Scientist: The starting design is a nanobody against the molybdopterin synthase sulfur carrier subunit from a Chloroflexota bacterium, with each chain numbered sequentially.

Target: MRIKVRGFLTVREVLGGPKELTLEMNEATIAGLLRELSIQFGESFEKMFFDPESGVVNGQVAILVNGRHHSHLPDGLNTVLKDGDDVALFPPIAGG

Starting nanobody: EVQLVESGGGLVQAGGSLRLSCVASGIDIKSSMLAWYRQPPGNERDWVATIALELQSYADSVKGRFTVSRDNAKNTLYLQMNSLEPEDTATYYCWDHPNRIWGQGTLVTVSS

Modelled complex:
Amino acid sequence: MRIKVRGFLTVREVLGGPKELTLEMNEATIAGLLRELSIQFGESFEKMFFDPESGVVNGQVAILVNGRHHSHLPDGLNTVLKDGDDVALFPPIAGG
Amino acid sequence: EVQLVESGGGLVQAGGSLRLSCVASGIDIKSSMLAWYRQPPGNERDWVATIALELQSYADSVKGRFTVSRDNAKNTLYLQMNSLEPEDTATYYCWDHPNRIWGQGTLVTVSS
Repeated sequence: MRIKVRGFLTVREVLGGPKELTLEMNEATIAGLLRELSIQFGESFEKMFFDPESGVVNGQVAILVNGRHHSHLPDGLNTVLKDGDDVALFPPIAGG
Repeated sequence: EVQLVESGGGLVQAGGSLRLSCVASGIDIKSSMLAWYRQPPGNERDWVATIALELQSYADSVKGRFTVSRDNAKNTLYLQMNSLEPEDTATYYCWDHPNRIWGQGTLVTVSS
């Protein structure tokens, strides 16, 4: 399946500069997509999206699947991606 | 404090249009991630649209009929609703993701 990935702000730089890229994946959740991106784009991506001590996804990042924030999806980070999904990635932003 | 205040709801006939507003205070909407949700009577709150920087995205049920936008000078988020259908009847809420804050909601009733 083909996933469109768009990085915003500093994420765009970590992904090499283009506004969007297409990832070919067989089967993936949001969490699986983030791991694949860590493999392709290295430590800069991993440090941004994962807590280095716990290895869990950084709670301050935002991942939007077709515009819907992952925390408002029924399966959260375990949401299964579909062919043609648009995944928008935002760097850590603290509230208030 | 962060506050979101929706307005612009009302009664409209099917096929009509409305523009909802969400005035923000305590945040700068230019740099925020904002969304519209709606709650039909007796149902769960459903996602409608998201705006974040240059991203604008919509639920399939409203694509081509609804447009999300913002006026950074007025710190206001908008939802332009065209070709309204009775199924669009709901309380509409704006949501700010970084602060996890809902507005109070504004009721839209679409009559046949």

How does it sit?

Colleague: Every structure and binding effect here comes from computer prediction, not laboratory measurement. The binder's M33 in CDR1 and A52, L53, E54 and L55 in CDR2 cover a hydrophobic patch formed by the target's F8, L9, A62, L64 and F90. Binder T50 and S57 hydrogen-bond to the target backbone at G67 and N66. Framework Y37 and W102 join CDR3's W95 around target H72, while the rest of CDR3 reaches target H69 and the tail from I93 onward.

Scientist: Take three swaps in the binder's CDR2: T to N at position 50, A to W at 52 and S to Y at 57. Do they reduce affinity?

Colleague: Yes, predicted affinity decreases. No reliable pose emerges to compare with the old backbone bonds and A52's contact with target F90. The larger side chains may crowd the interface, but none can be singled out. The starting design remains the template, meaning the best so far.

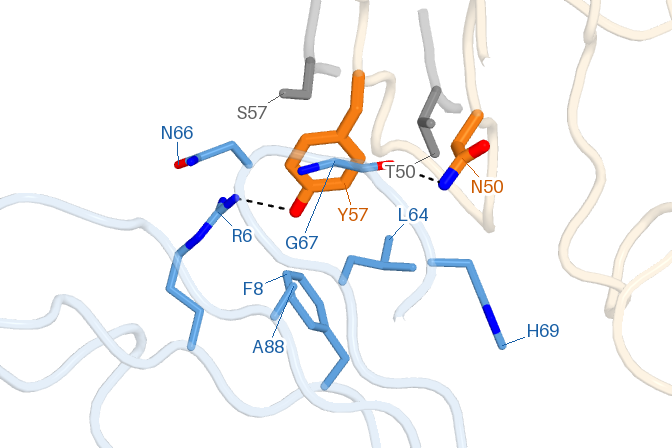
S to Y at 57 and T to N at 50 near target L64, N66 and G67, with old side chains gray, new ones orange and target residues blue. Dashes in these pictures mark polar contacts in a single prediction; the description keeps to bonds found in a majority of the models.

Scientist: Is the interaction likely to be reinforced by M to I at position 33 in CDR1, with P to R at 98 in CDR3?

Colleague: Yes, it is predicted to be reinforced. I33 keeps methionine's contacts with target L64 and F90, though not A62. R98 lies against target I93 as proline does, and adds hydrogen bonds to the backbone of Q60 and P91. Arginine's reach may help, although binder N99 lets go of the target's tail. Both swaps enter the template, with the credit shared.

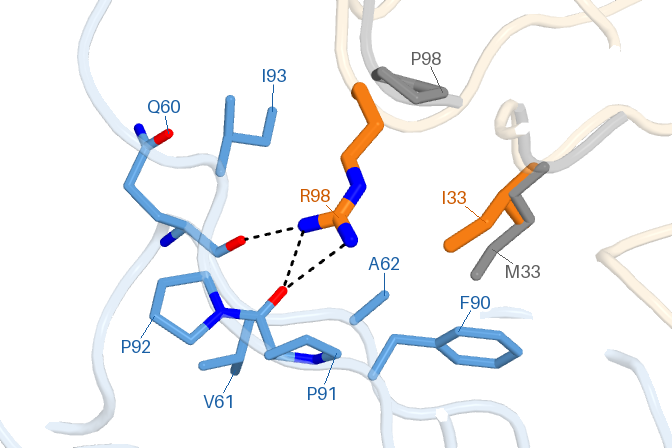
P to R at 98 and M to I at 33, with target Q60, F90, P91 and I93.

Scientist: With T to M at position 50, S to Y at 57 and R to D at 98, would you call this candidate stronger or weaker?

Colleague: Much weaker, by prediction, and its placement is uncertain. Methionine lacks threonine's hydroxyl, and aspartate cannot donate arginine's hydrogen bonds, so either could contribute, as could the tyrosine.

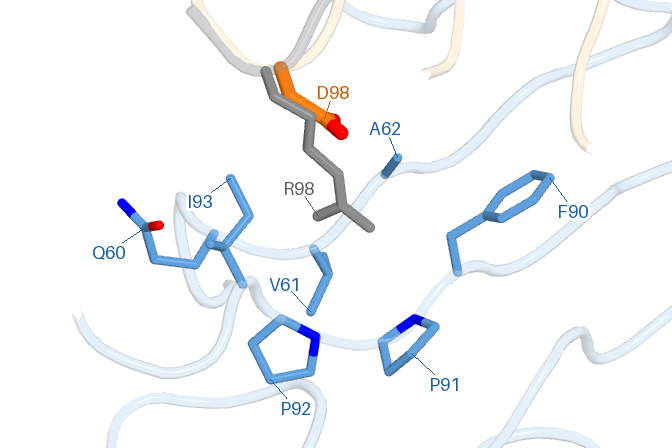
R to D at 98, laid onto the earlier design's pose, near target Q60, P91 and I93.

Scientist: Any binding penalty from R to Y at position 100 in CDR3?

Colleague: None predicted, and no bonus either. Arginine only grazes target G59, whereas tyrosine hydrogen-bonds to its backbone. Binder W95 gains contact with target H69, but S57 loses its bond to target N66. These changes may cancel, and the template stays.

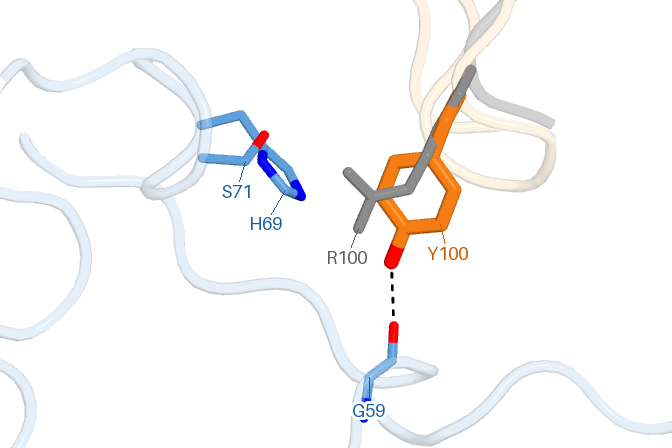
R to Y at 100, with target G59, H69 and S71.

Scientist: True or false: L to E at position 55 and S to W at 57 in CDR2, plus R to K at 100, make a weaker binder.

Colleague: False, it becomes stronger in the prediction. E55 keeps leucine's contact with target F8 and adds a salt bridge to R6. W57 trades serine's backbone bond for broad packing across target L64, N66, G67 and A88, plus a hydrogen bond to D86. That suits an indole, a large flat ring with its own donor. K100, like arginine, just brushes G59. The CDR2 pair looks the likelier cause, but all three are tested together and carried forward.

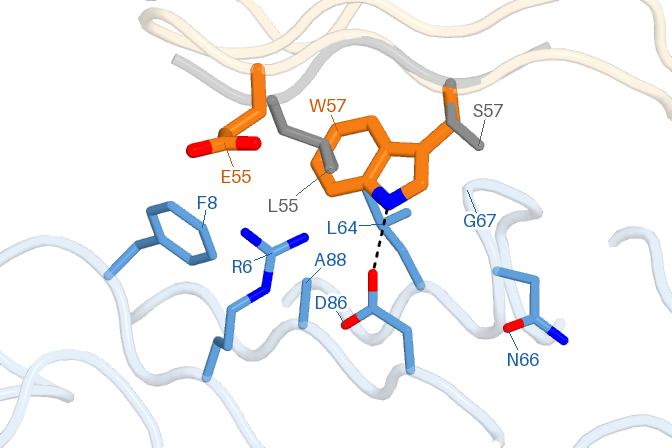
S to W at 57 and L to E at 55, with target R6, F8, L64, D86 and A88.

Scientist: What would you expect from I to L at position 33 and N to Q at 99 in CDR3?

Colleague: Expect roughly unchanged binding. Leucine still covers target L64 and F90, losing a contact that isoleucine makes with I93 in this template. Neither amide at 99 holds the target steadily. Both swaps preserve the chemistry, and neither is kept.

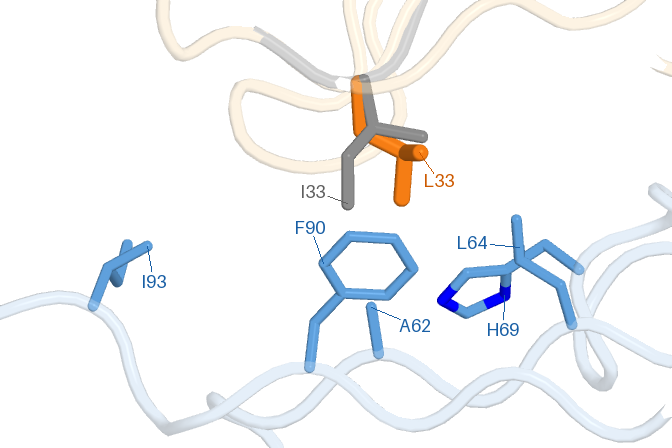
I to L at 33, with target L64, F90 and I93.

Scientist: Does R to F at position 98 reduce affinity?

Colleague: No, computed affinity seems steady. In this template R98 simply rests against target I93, without its earlier hydrogen bonds, and phenylalanine does likewise. Binder H97 also gains a bond to the backbone of target V61. Positive charge appears dispensable at 98, but the template keeps arginine.

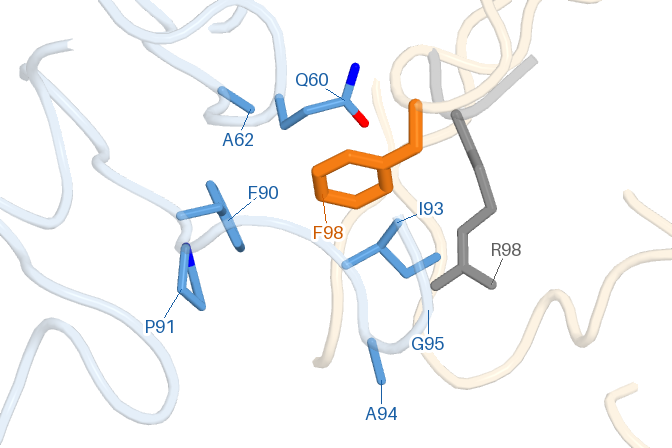
R to F at 98, with target Q60, P91 and I93.

Scientist: Is the interaction likely to be reinforced by K to S at position 30 in CDR1?

Colleague: Yes, the prediction has it greatly reinforced, and S30 joins the template. Neither residue makes lasting contact with the target. Over in CDR3, H97 gains a hydrogen bond to the backbone of target Q60. The swap may let the loops settle differently, but local contacts don't explain so large a gain.

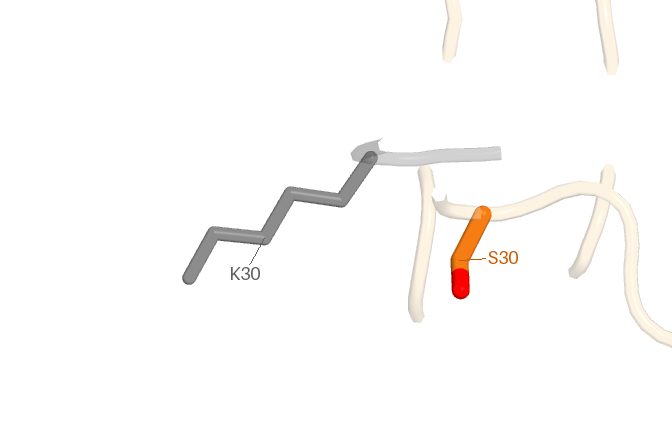
K to S at 30, with no target residue close enough to be drawn.

Scientist: And D to I at position 28, also in CDR1: stronger or weaker?

Colleague: Predicted to be far weaker. Again neither side chain engages the target, yet binder I33 loses target L64, and H97 loses its bond to Q60. Perhaps aspartate supports the loop's shape in a way that hydrophobic isoleucine cannot.

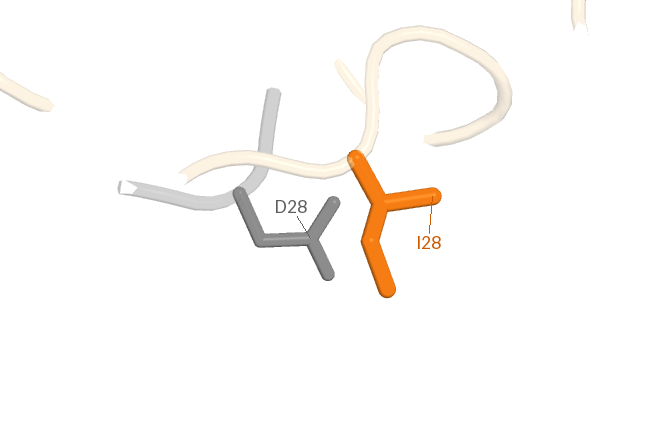
D to I at 28, with no target residue near enough to show.

Scientist: Any penalty from I to V at position 33, T to V at 50 and K to R at 100?

Colleague: Yes, a heavy predicted penalty, with no dependable pose. In the template, I33 covers target L64 and F90, T50 bonds to G67, and K100 now bonds to the backbone of G59. Valine shortens the first and removes the hydroxyl from the second, but their shares are unresolved.

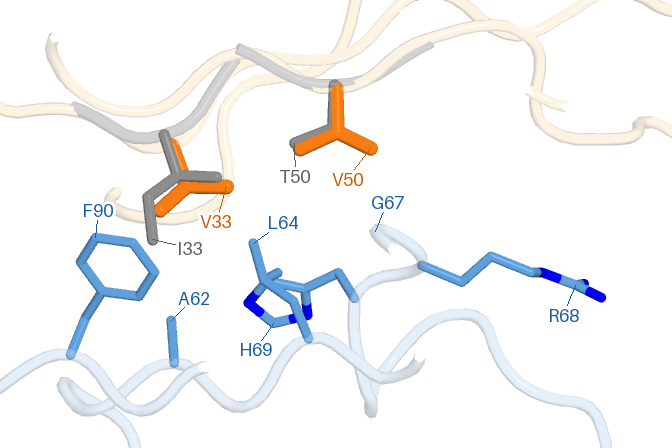
I to V at 33 and T to V at 50, laid onto the earlier design's pose, near target L64, G67 and F90.

Scientist: True or false: I to W at position 33, W to L at 57 and R to L at 98 weaken the binder.

Colleague: True, it is modelled as much weaker, and cannot be placed with confidence. Tryptophan may be too bulky against target L64 and F90, while leucine at 57 has neither the indole's breadth nor its donor for D86. The swap at 98 could matter too.

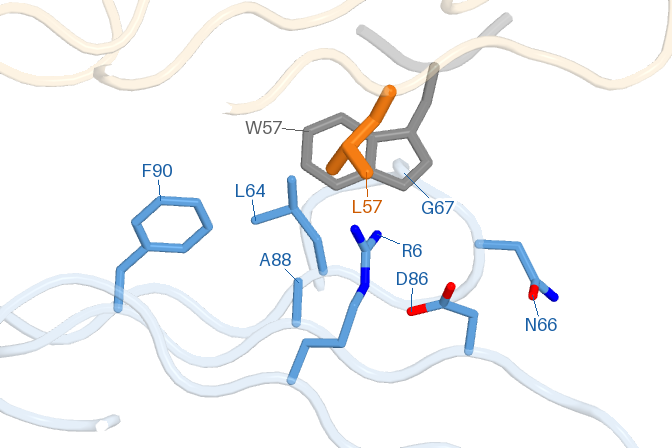
W to L at 57, with target L64, N66, D86 and A88.

Scientist: What would you expect from R to Q at position 98 alone?

Colleague: Expect much weaker binding. Glutamine hardly reaches target I93, and the binder also loses W95's contact with H69 and H97's bond to Q60. Since phenylalanine is tolerated in an earlier template, lost packing surface is a likelier reason than lost charge.

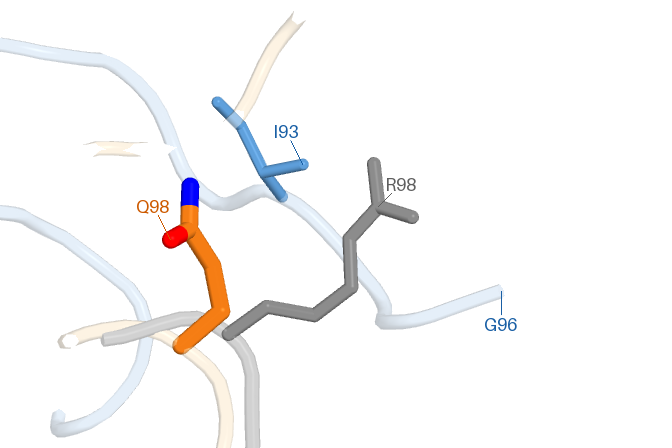
R to Q at 98, with target I93 and G96.

Scientist: Do S to L at position 32 in CDR1, T to S at 50 and E to L at 55 reduce affinity?

Colleague: Yes, predicted affinity falls sharply. Position 32 stays clear of the target, and S50 preserves the bond to G67. L55 still meets target F8 but cannot form the salt bridge with R6. Binder L53 also loses F90, and H97 its bond to Q60. The missing charge pair is one plausible cause among several.

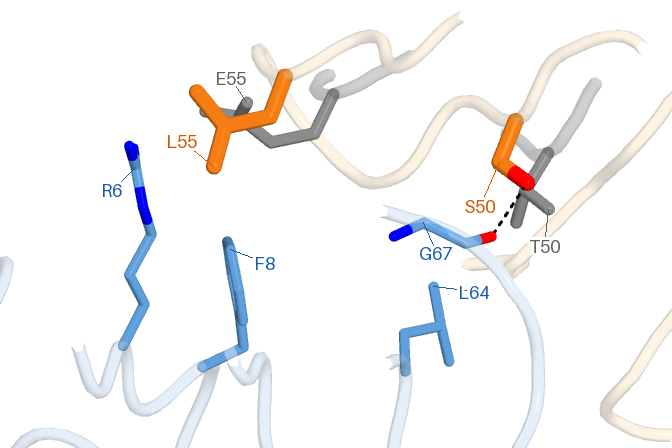
E to L at 55 and T to S at 50, with target R6, F8, L64 and G67.

Scientist: Is the interaction likely to be reinforced by I to V at position 33, T to D at 50 and L to I at 53 in CDR2?

Colleague: No, it is predicted to be badly undermined, leaving no trustworthy pose. The swaps at 33 and 53 reshape the cover over target F8, L9, L64 and F90, and aspartate brings a charge to the site beside G67. Any of them might be responsible.

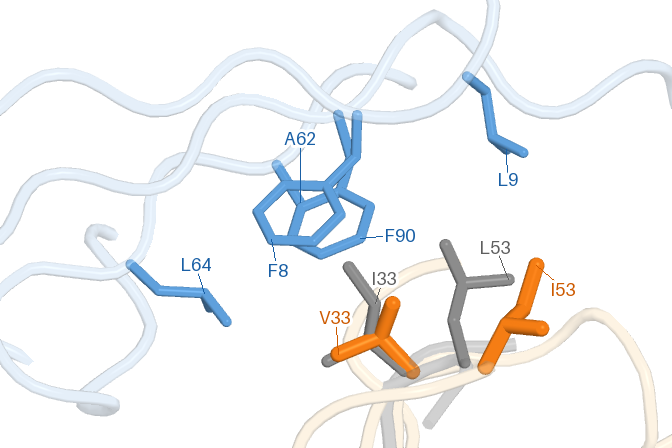
I to V at 33 and L to I at 53, laid onto the earlier design's pose, near target F8, L9, L64 and F90.

Scientist: Would S to R at position 32, I to L at 33 and L to M at 53 give a stronger or weaker binder?

Colleague: Weaker, as computed. R32, like serine, finds no steady partner, and L33 retains target L64 and F90. M53 holds F8 and L9 but loses F90. Branched leucine may fill that patch better, though an indirect effect from the other swaps remains possible.

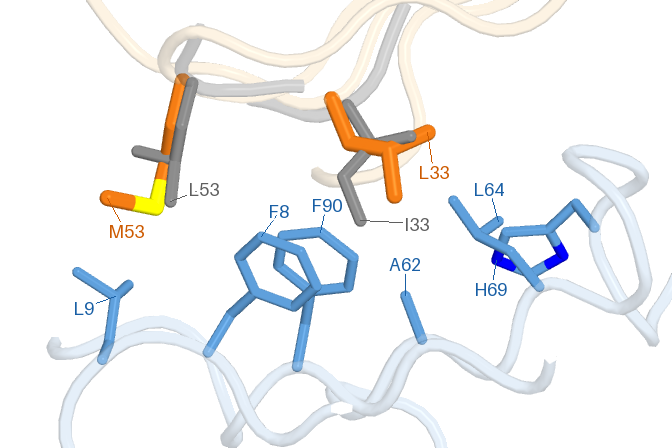
I to L at 33 and L to M at 53, with target F8, L9, L64 and F90.

Scientist: Any binding penalty from W to L at position 95 in CDR3?

Colleague: Yes, a penalty is predicted. Tryptophan spans target H69 and H72, while leucine reaches only H72. Binder Y37 loses both its packing and its hydrogen bond with H72, and H97 moves against H72, giving up its bond to Q60. R98 regains its backbone bonds to Q60 and P91, evidently without compensating. The large ring probably organizes this corner.

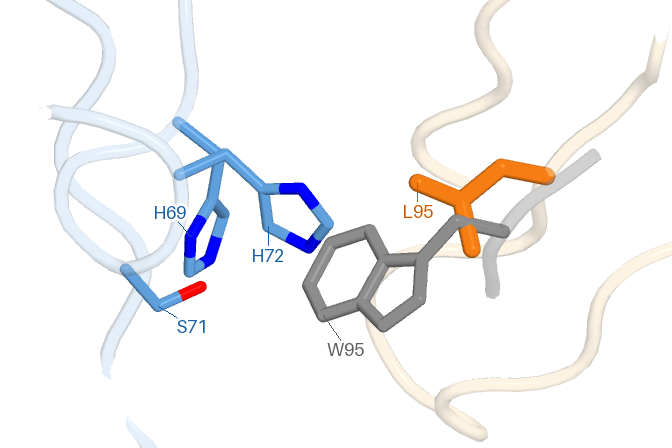
W to L at 95, with target H69, S71 and H72.

Scientist: True or false: T to V at position 50, by itself, makes a weaker binder.

Colleague: True, far weaker in the prediction. Valine is nearly threonine's shape, with a methyl replacing the hydroxyl. It loses the hydrogen bond to target G67 and only skims G67 and L64. This isolated swap suggests that the hydroxyl matters greatly.

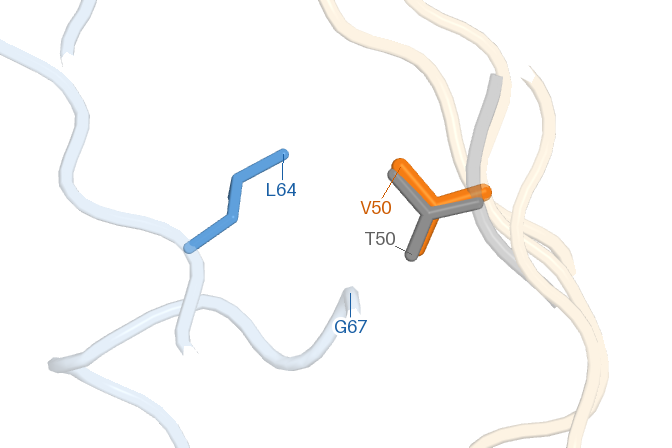
T to V at 50, with target L64 and G67.

Scientist: What would you expect from T to Y at position 50, L to F at 53 and R to Q at 98?

Colleague: Expect far weaker binding, with no convincing pose. Q98 is already costly alone, so this says little about the rings, although they may crowd the sites where T50 meets target G67 and L53 meets F8, L9 and F90.

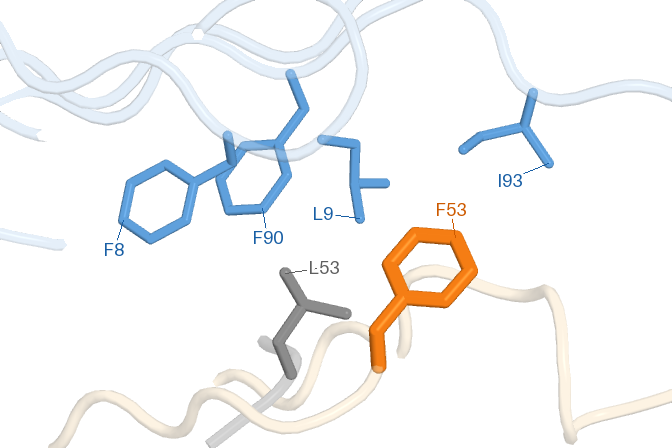
L to F at 53, with target F8, L9, F90 and I93.

Scientist: Do E to D at position 55 and R to Y at 98 reduce affinity?

Colleague: Yes, modelled affinity drops steeply. Yet D55 keeps the salt bridge to target R6 and the contact with F8, and Y98 keeps I93 while adding a bond to the backbone of P91. Binder H97 switches its backbone partner from Q60 to V61. These contacts leave the size of the loss unexplained.

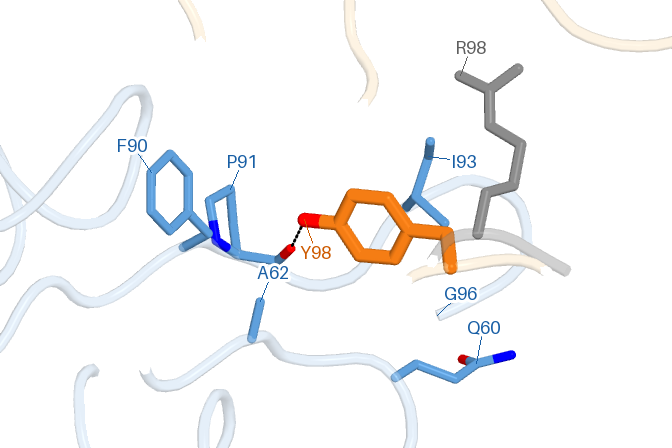
R to Y at 98, with target Q60, P91 and I93.

Scientist: Which design comes out best overall?

Colleague: The template carrying S30, I33, E55, W57, R98 and K100. It has a confidently modelled interface and is predicted to bind far better than the start.

Its sequence: EVQLVESGGGLVQAGGSLRLSCVASGIDISSSILAWYRQPPGNERDWVATIALEEQWYADSVKGRFTVSRDNAKNTLYLQMNSLEPEDTATYYCWDHRNKIWGQGTLVTVSS

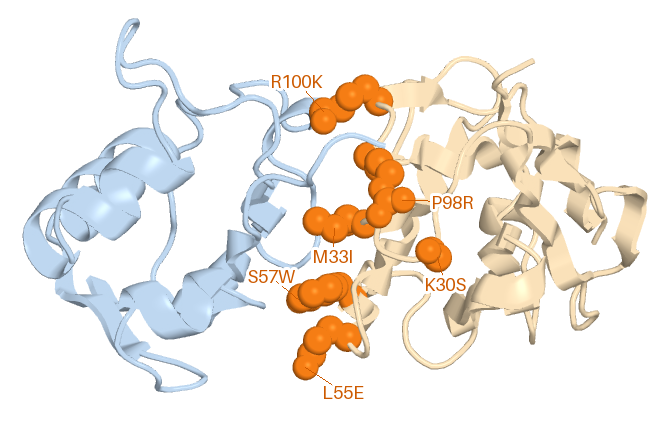
The whole final complex, target pale blue and binder pale orange, with side chains that differ from the start as orange spheres.

Scientist: So what does this target want from a binder?

Colleague: The predictions favor medium-sized aliphatic side chains over its F8, L9, L64 and F90 patch: isoleucine or leucine at binder position 33 and leucine at 53. Beside them, they favor threonine at 50 for the backbone of target G67, glutamate at 55 for R6, and tryptophan at 57 for D86 and the surrounding surface, though those last two are never tested alone.

The target's H69 and H72 suit the binder's aromatic group of Y37, W95 and W102. Binder H97 links H69 with the backbone of Q60, and position 98 seems to need enough bulk to lie against I93. Away from the interface, serine at 30 and aspartate at 28 are favored.

The predictions argue against removing the hydroxyl at 50, shrinking W95, or placing glutamine at 98 or isoleucine at 28. Every candidate that replaces T50 fares worse, and an added hydrogen bond elsewhere does not by itself promise better predicted binding.